# Antibody variants against the molybdopterin synthase sulfur carrier subunit

This site on the molybdopterin synthase sulfur carrier subunit posed a mixed chemical problem. An antibody Fv had to meet a short helix bearing both positive and negative charges, nonpolar side chains on the neighbouring strands, and a tail rich in proline and glycine. Nothing was tested at the bench, and all structures and effects on binding were computed predictions.

Target sequence: MIKVLFFASYRDRLGCDQLEVDAGVATVAALKEELAQRGELWKTILQDRKTLVAVNQVMTKDSASISDGDEVAFFPPVTGG

Starting Fv: VH: QVQLQESGPGLVKPSETLSLTCTVSGFSKSNRDFHWVRQAPGKGLEWLGVIFSRGITQYNTPFTSRLTISVDTSKNQFSLKLSSVTAADTAVYYCARLGGWPGSHWGQGTLVTVSS VL: EIVLTQSPDFQSVTPKEKVTITCRASQSVDNLLHWYQQKPDQSPKLLIKHASTLESGIPSRFSGSGSGTDFTLTINSLEAEDAATYYCQQDISSYLTFGQGTKLEIK

Structure prediction before any mutation:
């Protein structure tokens, strides 16, 4: 299972702070495509190229590999800091 | 139901480090992004920073050189350290969970006075 | 940094009057603008979320409107207990900001 986390306004807008996804997805990009199927707002947030992602508490990119037991977190973009 | 409570010394000497702890009770999975906000006497709310997870933080720009926010998940606590304090750091310090969902939760606040 | 500018800074108001407070963002925050009430010696309390959604337990005399950069908090028929300081806050990004506050006093 892959643990997926949503922070800040993403948690708020989705009404979801976390969920689990089967470990069949191999990359962050594949995970985003699967999650986007949940609805229009999910698609908007996860397909926004400004969305930030971390795997196991390390900021990374959509091309990053993920595997069973990993934690993937999504954040809104950072401004001003 | 989430509850937050600040603790730490109410008096800190100039040039020393202000250190506060926020204890989270009624903990749920949604308690992972925690904020520190302060309010100087008679002034407005000032956002200090947020911790999303261990090692992932965002700080308000004026504080980046002096501020550290950390979390101890085994104790359901997160902490604030502000180094090299002056009288300008005298304020009520709040820990908070912000945003509209599942709701906004604030600690009661703790006054920290910086004085010789 | 997204600067939130409230107007007015201070207003002396009479009970039962309609009160309007504005918040202007330096850039679009979509509807990710929230309003807080803070009474003396208390923690802030969320009133309005997402520009216009009333938080559970908040009296219906409070309402919010706006999107993008211009937002309004309205108190229809002010009550004495509404004397407080009001703050807008945005969270479109991971870097949060508050408005400078609007203090309402009863006259």
């Amino acid at each position: 299972m892959i643990k997926v986390l949503f922070f800040a306004s993403y948690r708020d807008r989705l009404g979801c702070d976390q969920l689990e996804v089967d470990a069949g997805v191999a990359t962050v990009a594949a995970l985003k495509e699967e999650l986007a199927q949940r609805g229009e707002l999910w698609k908007t947030i996860l397909q926004d190229r400004k969305t930030l992602v971390a795997v196991n508490q390390v900021m990374t990119k959509d091309s990053a590999s993920i595997s069973d037991g990993d934690e993937v977190a999504f954040f809104p973009p950072v401004t001003g800091g | 139901q989430v509850q937050l409570q600040e603790s730490g010394p109410g008096l800190v000497k100039p040039s020393e480090t202000l250190s506060l702890t926020c204890t989270v009770s009624g903990f749920s999975k949604s308690n992972r992004d925690f904020h520190w906000v302060r309010q100087a006497p008679g002034k407005g709310l000032e956002w200090l920073g947020v911790i999303f997870s261990r090692g992932i933080t965002q700080y308000n720009t004026p504080f980046t050189s002096r501020l550290t926010i950390s979390v101890d998940t085994s104790k359901n606590q997160f902490s604030l350290k502000l180094s090299s304090v002056t009288a300008a750091d005298t304020a009520v310090y709040y820990c908070a969970r912000l945003g509209g969902w599942p709701g906004s939760h604030w600690g009661q606040g703790t006054l920290v006075t910086v004085s010789s | 940094e997204i600067v939130l500018t409230q107007s007015p800074d201070f207003q002396s108001v009479t009970p039962k009057e309609k009160v309007t407070i504005t918040c202007r963002a330096s850039q679009s925050v979509d509807n990710l603008l929230h309003w807080y009430q803070q009474k003396p010696d208390q923690s802030p309390k969320l009133l309005i979320k997402h520009a216009s959604t009333l938080e559970s337990g908040i009296p219906s005399r409070f309402s919010g409107s706006g999107s993008g950069t211009d937002f309004t908090l309205t108190i229809n028929s002010l009550e004495a207990e509404d004397a407080a300081t009001y703050y807008c806050q945005q969270d479109i990004s991971s870097y949060l900001t508050f408005g400078q506050g609007t203090k309402l006093e009863i006259k």

Numbering runs sequentially along each chain, with antibody residues marked heavy or light. Each candidate was made from the best design so far, called the template, and compared with it.

## Heavy loops around the target's helix and aromatic patch

The first candidate combined heavy G100->N with heavy P102->V and ranked far worse than the starting template. The glycine backbone had hydrogen-bonded to target D12, while the proline only grazed target R11. The variant could not be placed reliably. Glycine and proline both shape loops, so CDR-H3 may have been distorted, though neither swap was isolated.

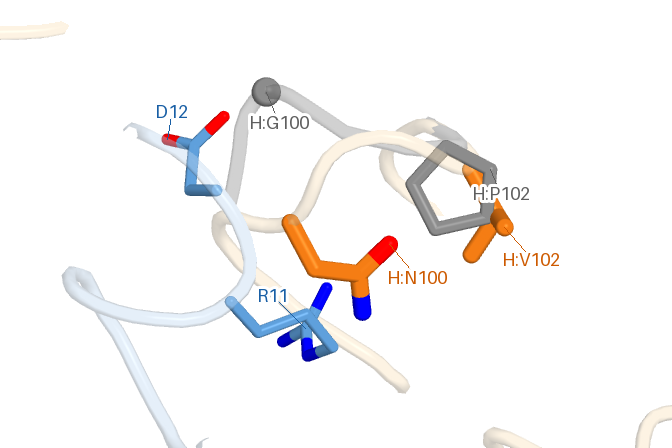
Heavy G100->N and P102->V overlaid on the template's pose near target R11 and D12, with old side chains gray, new ones orange and target residues blue. Each close-up shows one of several predicted models, with close polar atoms joined by dashes; a bond that most other predictions lack is treated as absent in the text.

Heavy F52->S was predicted to impair binding severely. This CDR-H2 ring had rested against target F7 and F75, and with serine the model settled on no dependable complex. A small hydroxyl group probably could not replace the aromatic packing.

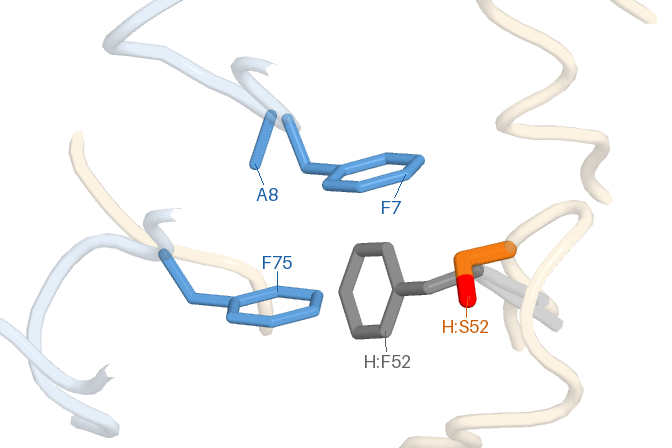
Heavy F52->S beside target F7, A8 and F75.

With heavy D33->G and heavy S53->T, predicted binding was greatly reduced. The aspartate, in CDR-H1, had formed a salt bridge with target R11, hydrogen-bonded to the backbone of target A8 and touched target F7. The serine had no stable partner. The new binding geometry was uncertain, and loss of the carboxylate was the likelier cause, though unproven.

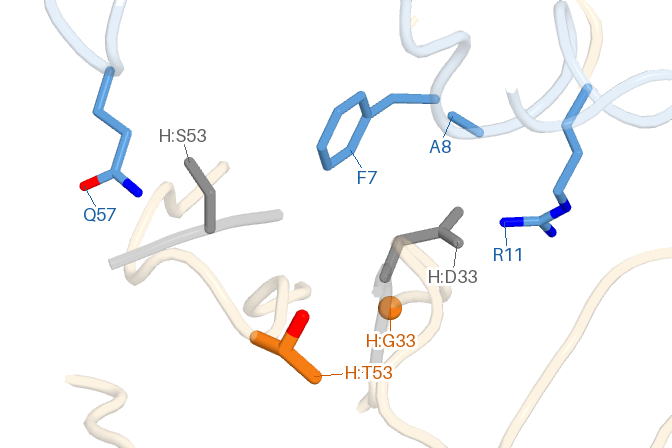
Heavy D33->G and S53->T with target F7, A8, R11 and Q57.

Heavy D33->F together with heavy W101->H scored far below the template. The CDR-H3 tryptophan had lain across target R11, D12 and G15 through D17, its backbone hydrogen-bonding to the first two. No trustworthy pose emerged. Removing the aspartate's charge, shrinking the tryptophan's ring system, or both could have been responsible.

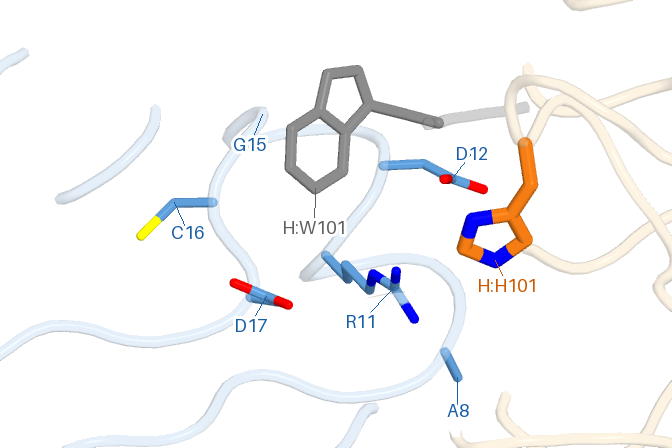
Heavy W101->H near target R11, D12, G15, C16 and D17.

Heavy F52->P ranked much worse, and its placement on the target was unresolved. Proline is nonpolar but, like serine, offers no aromatic face to target F7 and F75. Together these swaps suggested that the position needed a large hydrophobic side chain.

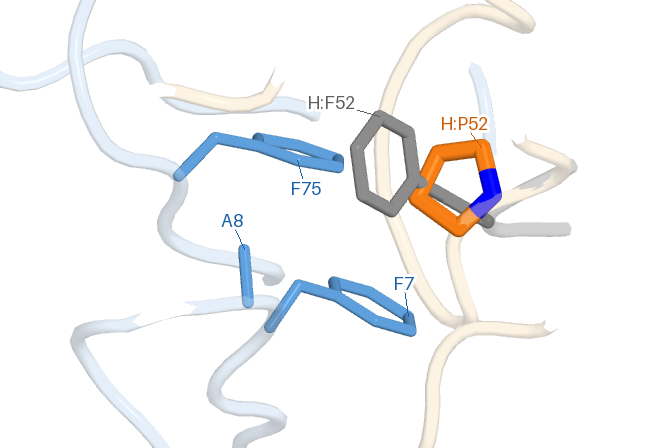
Heavy F52->P overlaid on the template's pose beside target F7, A8 and F75.

## The target's strands and tail

Heavy Q58->F was predicted to boost binding substantially. In CDR-H2, the glutamine had leaned on target V78, whereas the phenylalanine reached target L52 and F75, a nonpolar surface that plausibly suited a ring better than an amide. Elsewhere, heavy R54 gained a salt bridge with target E71 while approaching the like-charged target K3. Heavy R97 no longer sat near target R11, and heavy W101 left target G15 and C16. This candidate became the template.

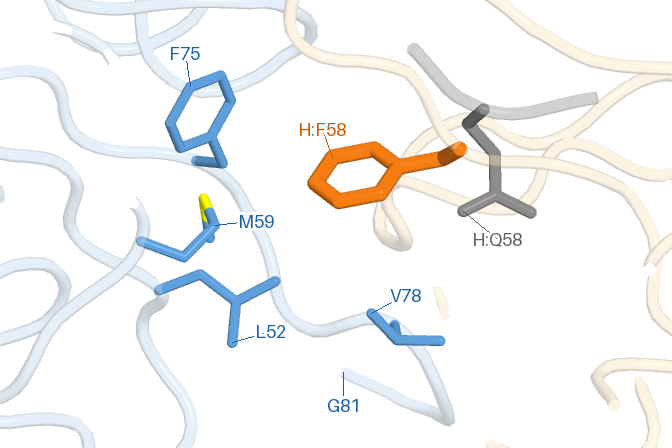
Heavy Q58->F among target L52, M59, F75 and V78.

Predicted binding improved with light Q27->L and light Y95->L, and both were carried forward. In CDR-L1, the glutamine had touched target G80, but its replacement found no lasting contact. In CDR-L3, leucine lay against target V78 just as tyrosine had. These contacts did not explain the gain, and neither swap could be credited alone.

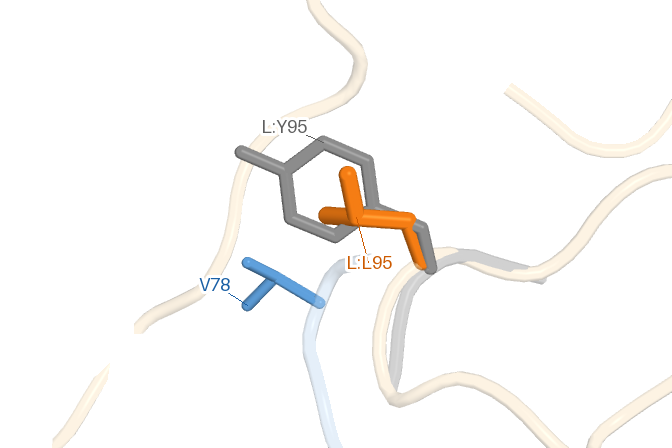
Light Y95->L next to target V78.

## CDR-H1 and CDR-H3 beside the helix

Heavy R32->V left predicted binding essentially unchanged, so the template was retained. In the template, this CDR-H1 arginine only brushed target F7, and valine made similarly faint contact with target F7 and R11. Little appeared to depend on this side chain.

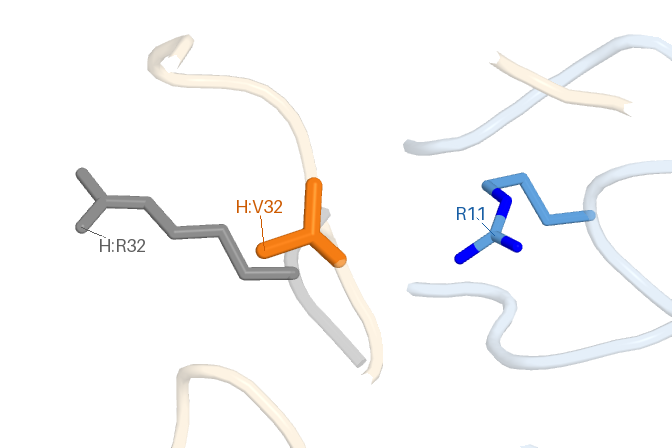
Heavy R32->V near target R11.

Pairing heavy D33->S with heavy L98->V was predicted to diminish binding sharply. Serine kept neither the salt bridge to target R11 nor the hydrogen bond to target A8, and valine lost the leucine's slight contact with target R11. Every candidate lacking heavy D33 had now ranked far worse, which pointed to the carboxylate, although each had carried a second swap.

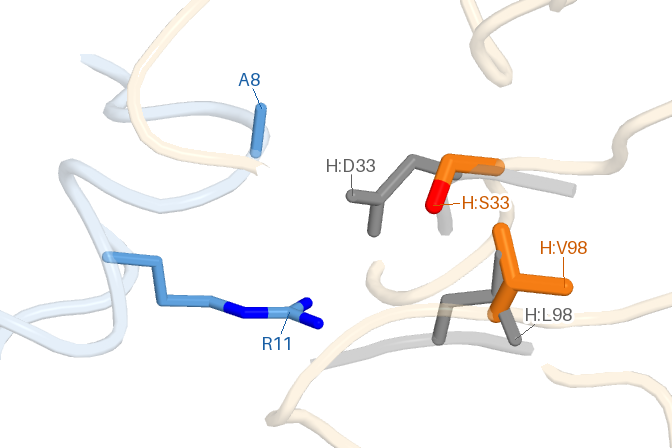
Heavy D33->S and L98->V with target A8 and R11.

## CDR-L3 along the tail

The candidate with light S94->N and light L95->F scored far below the template. Asparagine preserved the serine's hydrogen bonds to the backbone of target P76 and P77 and added packing against the former. Phenylalanine kept the contact with target V78, added a backbone hydrogen bond to it and reached target T79. Elsewhere, heavy N31 met target L5, while light S93 lost its hydrogen bond to target P77. Bulkier residues may have strained the loop, but the contacts gave no clear reason for so large a drop.

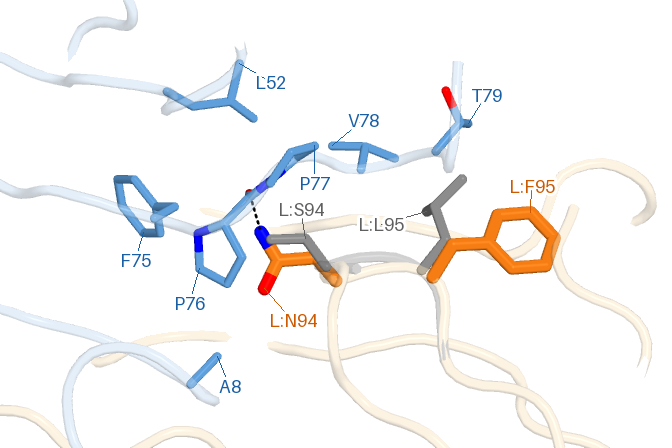
Light S94->N and L95->F along target P76, P77, V78 and T79.

## The heavy-chain rim

Heavy R54->S scored about level with the template and was not kept. The CDR-H2 arginine had contacted target L5 and Q57 and formed a salt bridge with target E71, whereas serine merely skimmed target Q57 and F75. Repulsion from the nearby target K3 may have offset what arginine contributed.

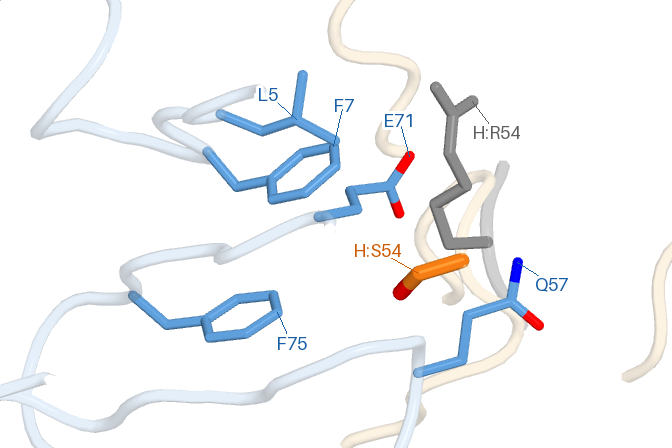
Heavy R54->S facing target L5, Q57, E71 and F75.

Heavy R32->K made no appreciable difference to predicted binding, and the template stood. Lysine retained both the positive charge and the marginal contact with target F7. Since valine had fared similarly, charge seemed unimportant here.

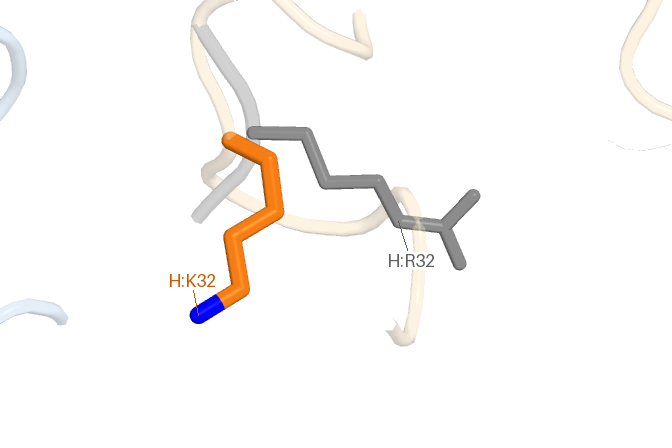
Heavy R32->K, with no target residue close enough to be drawn.

After heavy R32->H and heavy G99->N, predicted binding was about the same, and neither swap was adopted. Histidine just grazed target F7 and R11. In CDR-H3, asparagine settled against target A8, where glycine had only brushed target D12. The added packing brought no evident benefit in this pairing.

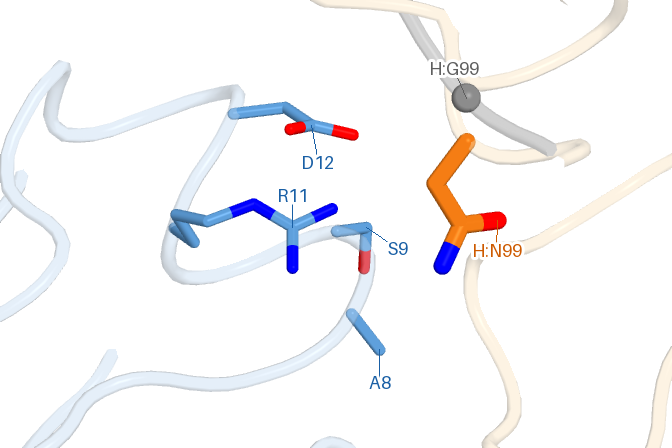
Heavy G99->N near target A8, S9, R11 and D12.

## Charged positions in CDR-L3 and CDR-H2

Light D91->R was predicted to impair binding greatly. The aspartate had sat close to the like-charged target D12, and arginine turned this into a salt bridge while keeping the backbone hydrogen bond to target S9. The contacts therefore did not explain the result. Fitting a long, charged side chain here may have cost more than the ion pair returned.

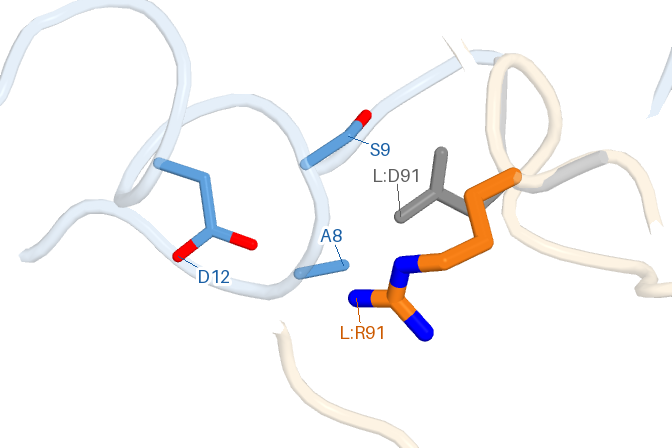
Light D91->R beside target A8, S9 and D12.

Heavy R54->I ranked better and became the template. Isoleucine gave up the salt bridge with target E71, removed the positive charge near target K3 and rested against target F7 and Q57. Heavy F58 also gained contact with target M59. Serine had removed the same charge without benefit, so the added nonpolar packing was the more likely explanation.

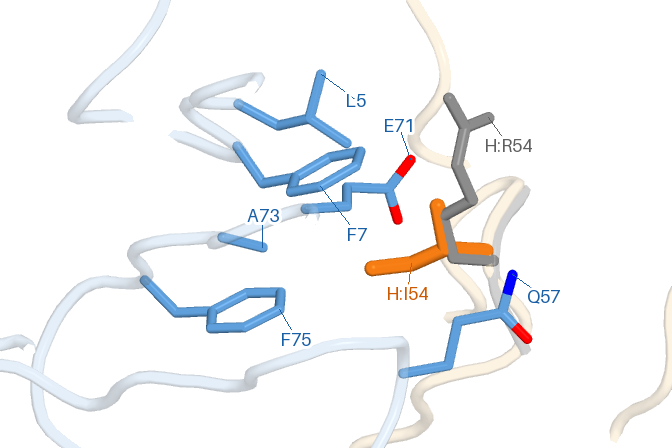
Heavy R54->I among target L5, F7, Q57, E71 and F75.

## The whole interface

The best design overall carried heavy R54->I, heavy Q58->F, light Q27->L and light Y95->L, and its predicted binding was far better than that of the starting Fv.

Final Fv: VH: QVQLQESGPGLVKPSETLSLTCTVSGFSKSNRDFHWVRQAPGKGLEWLGVIFSIGITFYNTPFTSRLTISVDTSKNQFSLKLSSVTAADTAVYYCARLGGWPGSHWGQGTLVTVSS VL: EIVLTQSPDFQSVTPKEKVTITCRASLSVDNLLHWYQQKPDQSPKLLIKHASTLESGIPSRFSGSGSGTDFTLTINSLEAEDAATYYCQQDISSLLTFGQGTKLEIK

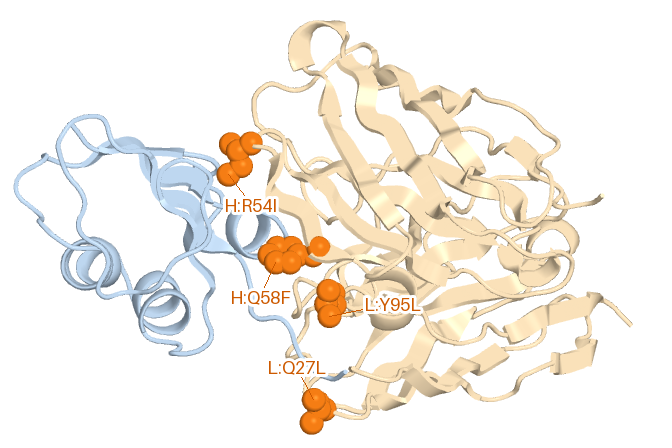
The final complex, with the target pale blue, the Fv pale orange and side chains that differ from the start as orange spheres.

The predictions favored a hydrophobic CDR-H2, with aromatic rings at heavy 52 and 58 and isoleucines at heavy 54 and 56 covering target F7, L52, M59 and F75. At the helix, they favored an aspartate at heavy 33 to pair with target R11 and the backbone of target A8. The preferred design also kept heavy G100 and W101 against the helix, with light D30 and L32 meeting target R13. Along the tail, it used serines at light 93 and 94 for hydrogen bonds and a leucine at light 95 against target V78.

Heavy 32 tolerated varied side chains. The changes to avoid were serine or proline at heavy 52 and arginine at light 91, despite its modelled salt bridge. Paired swaps also argued, less directly, against replacing heavy D33, altering heavy 100 through 102, or enlarging light 94 and 95 together.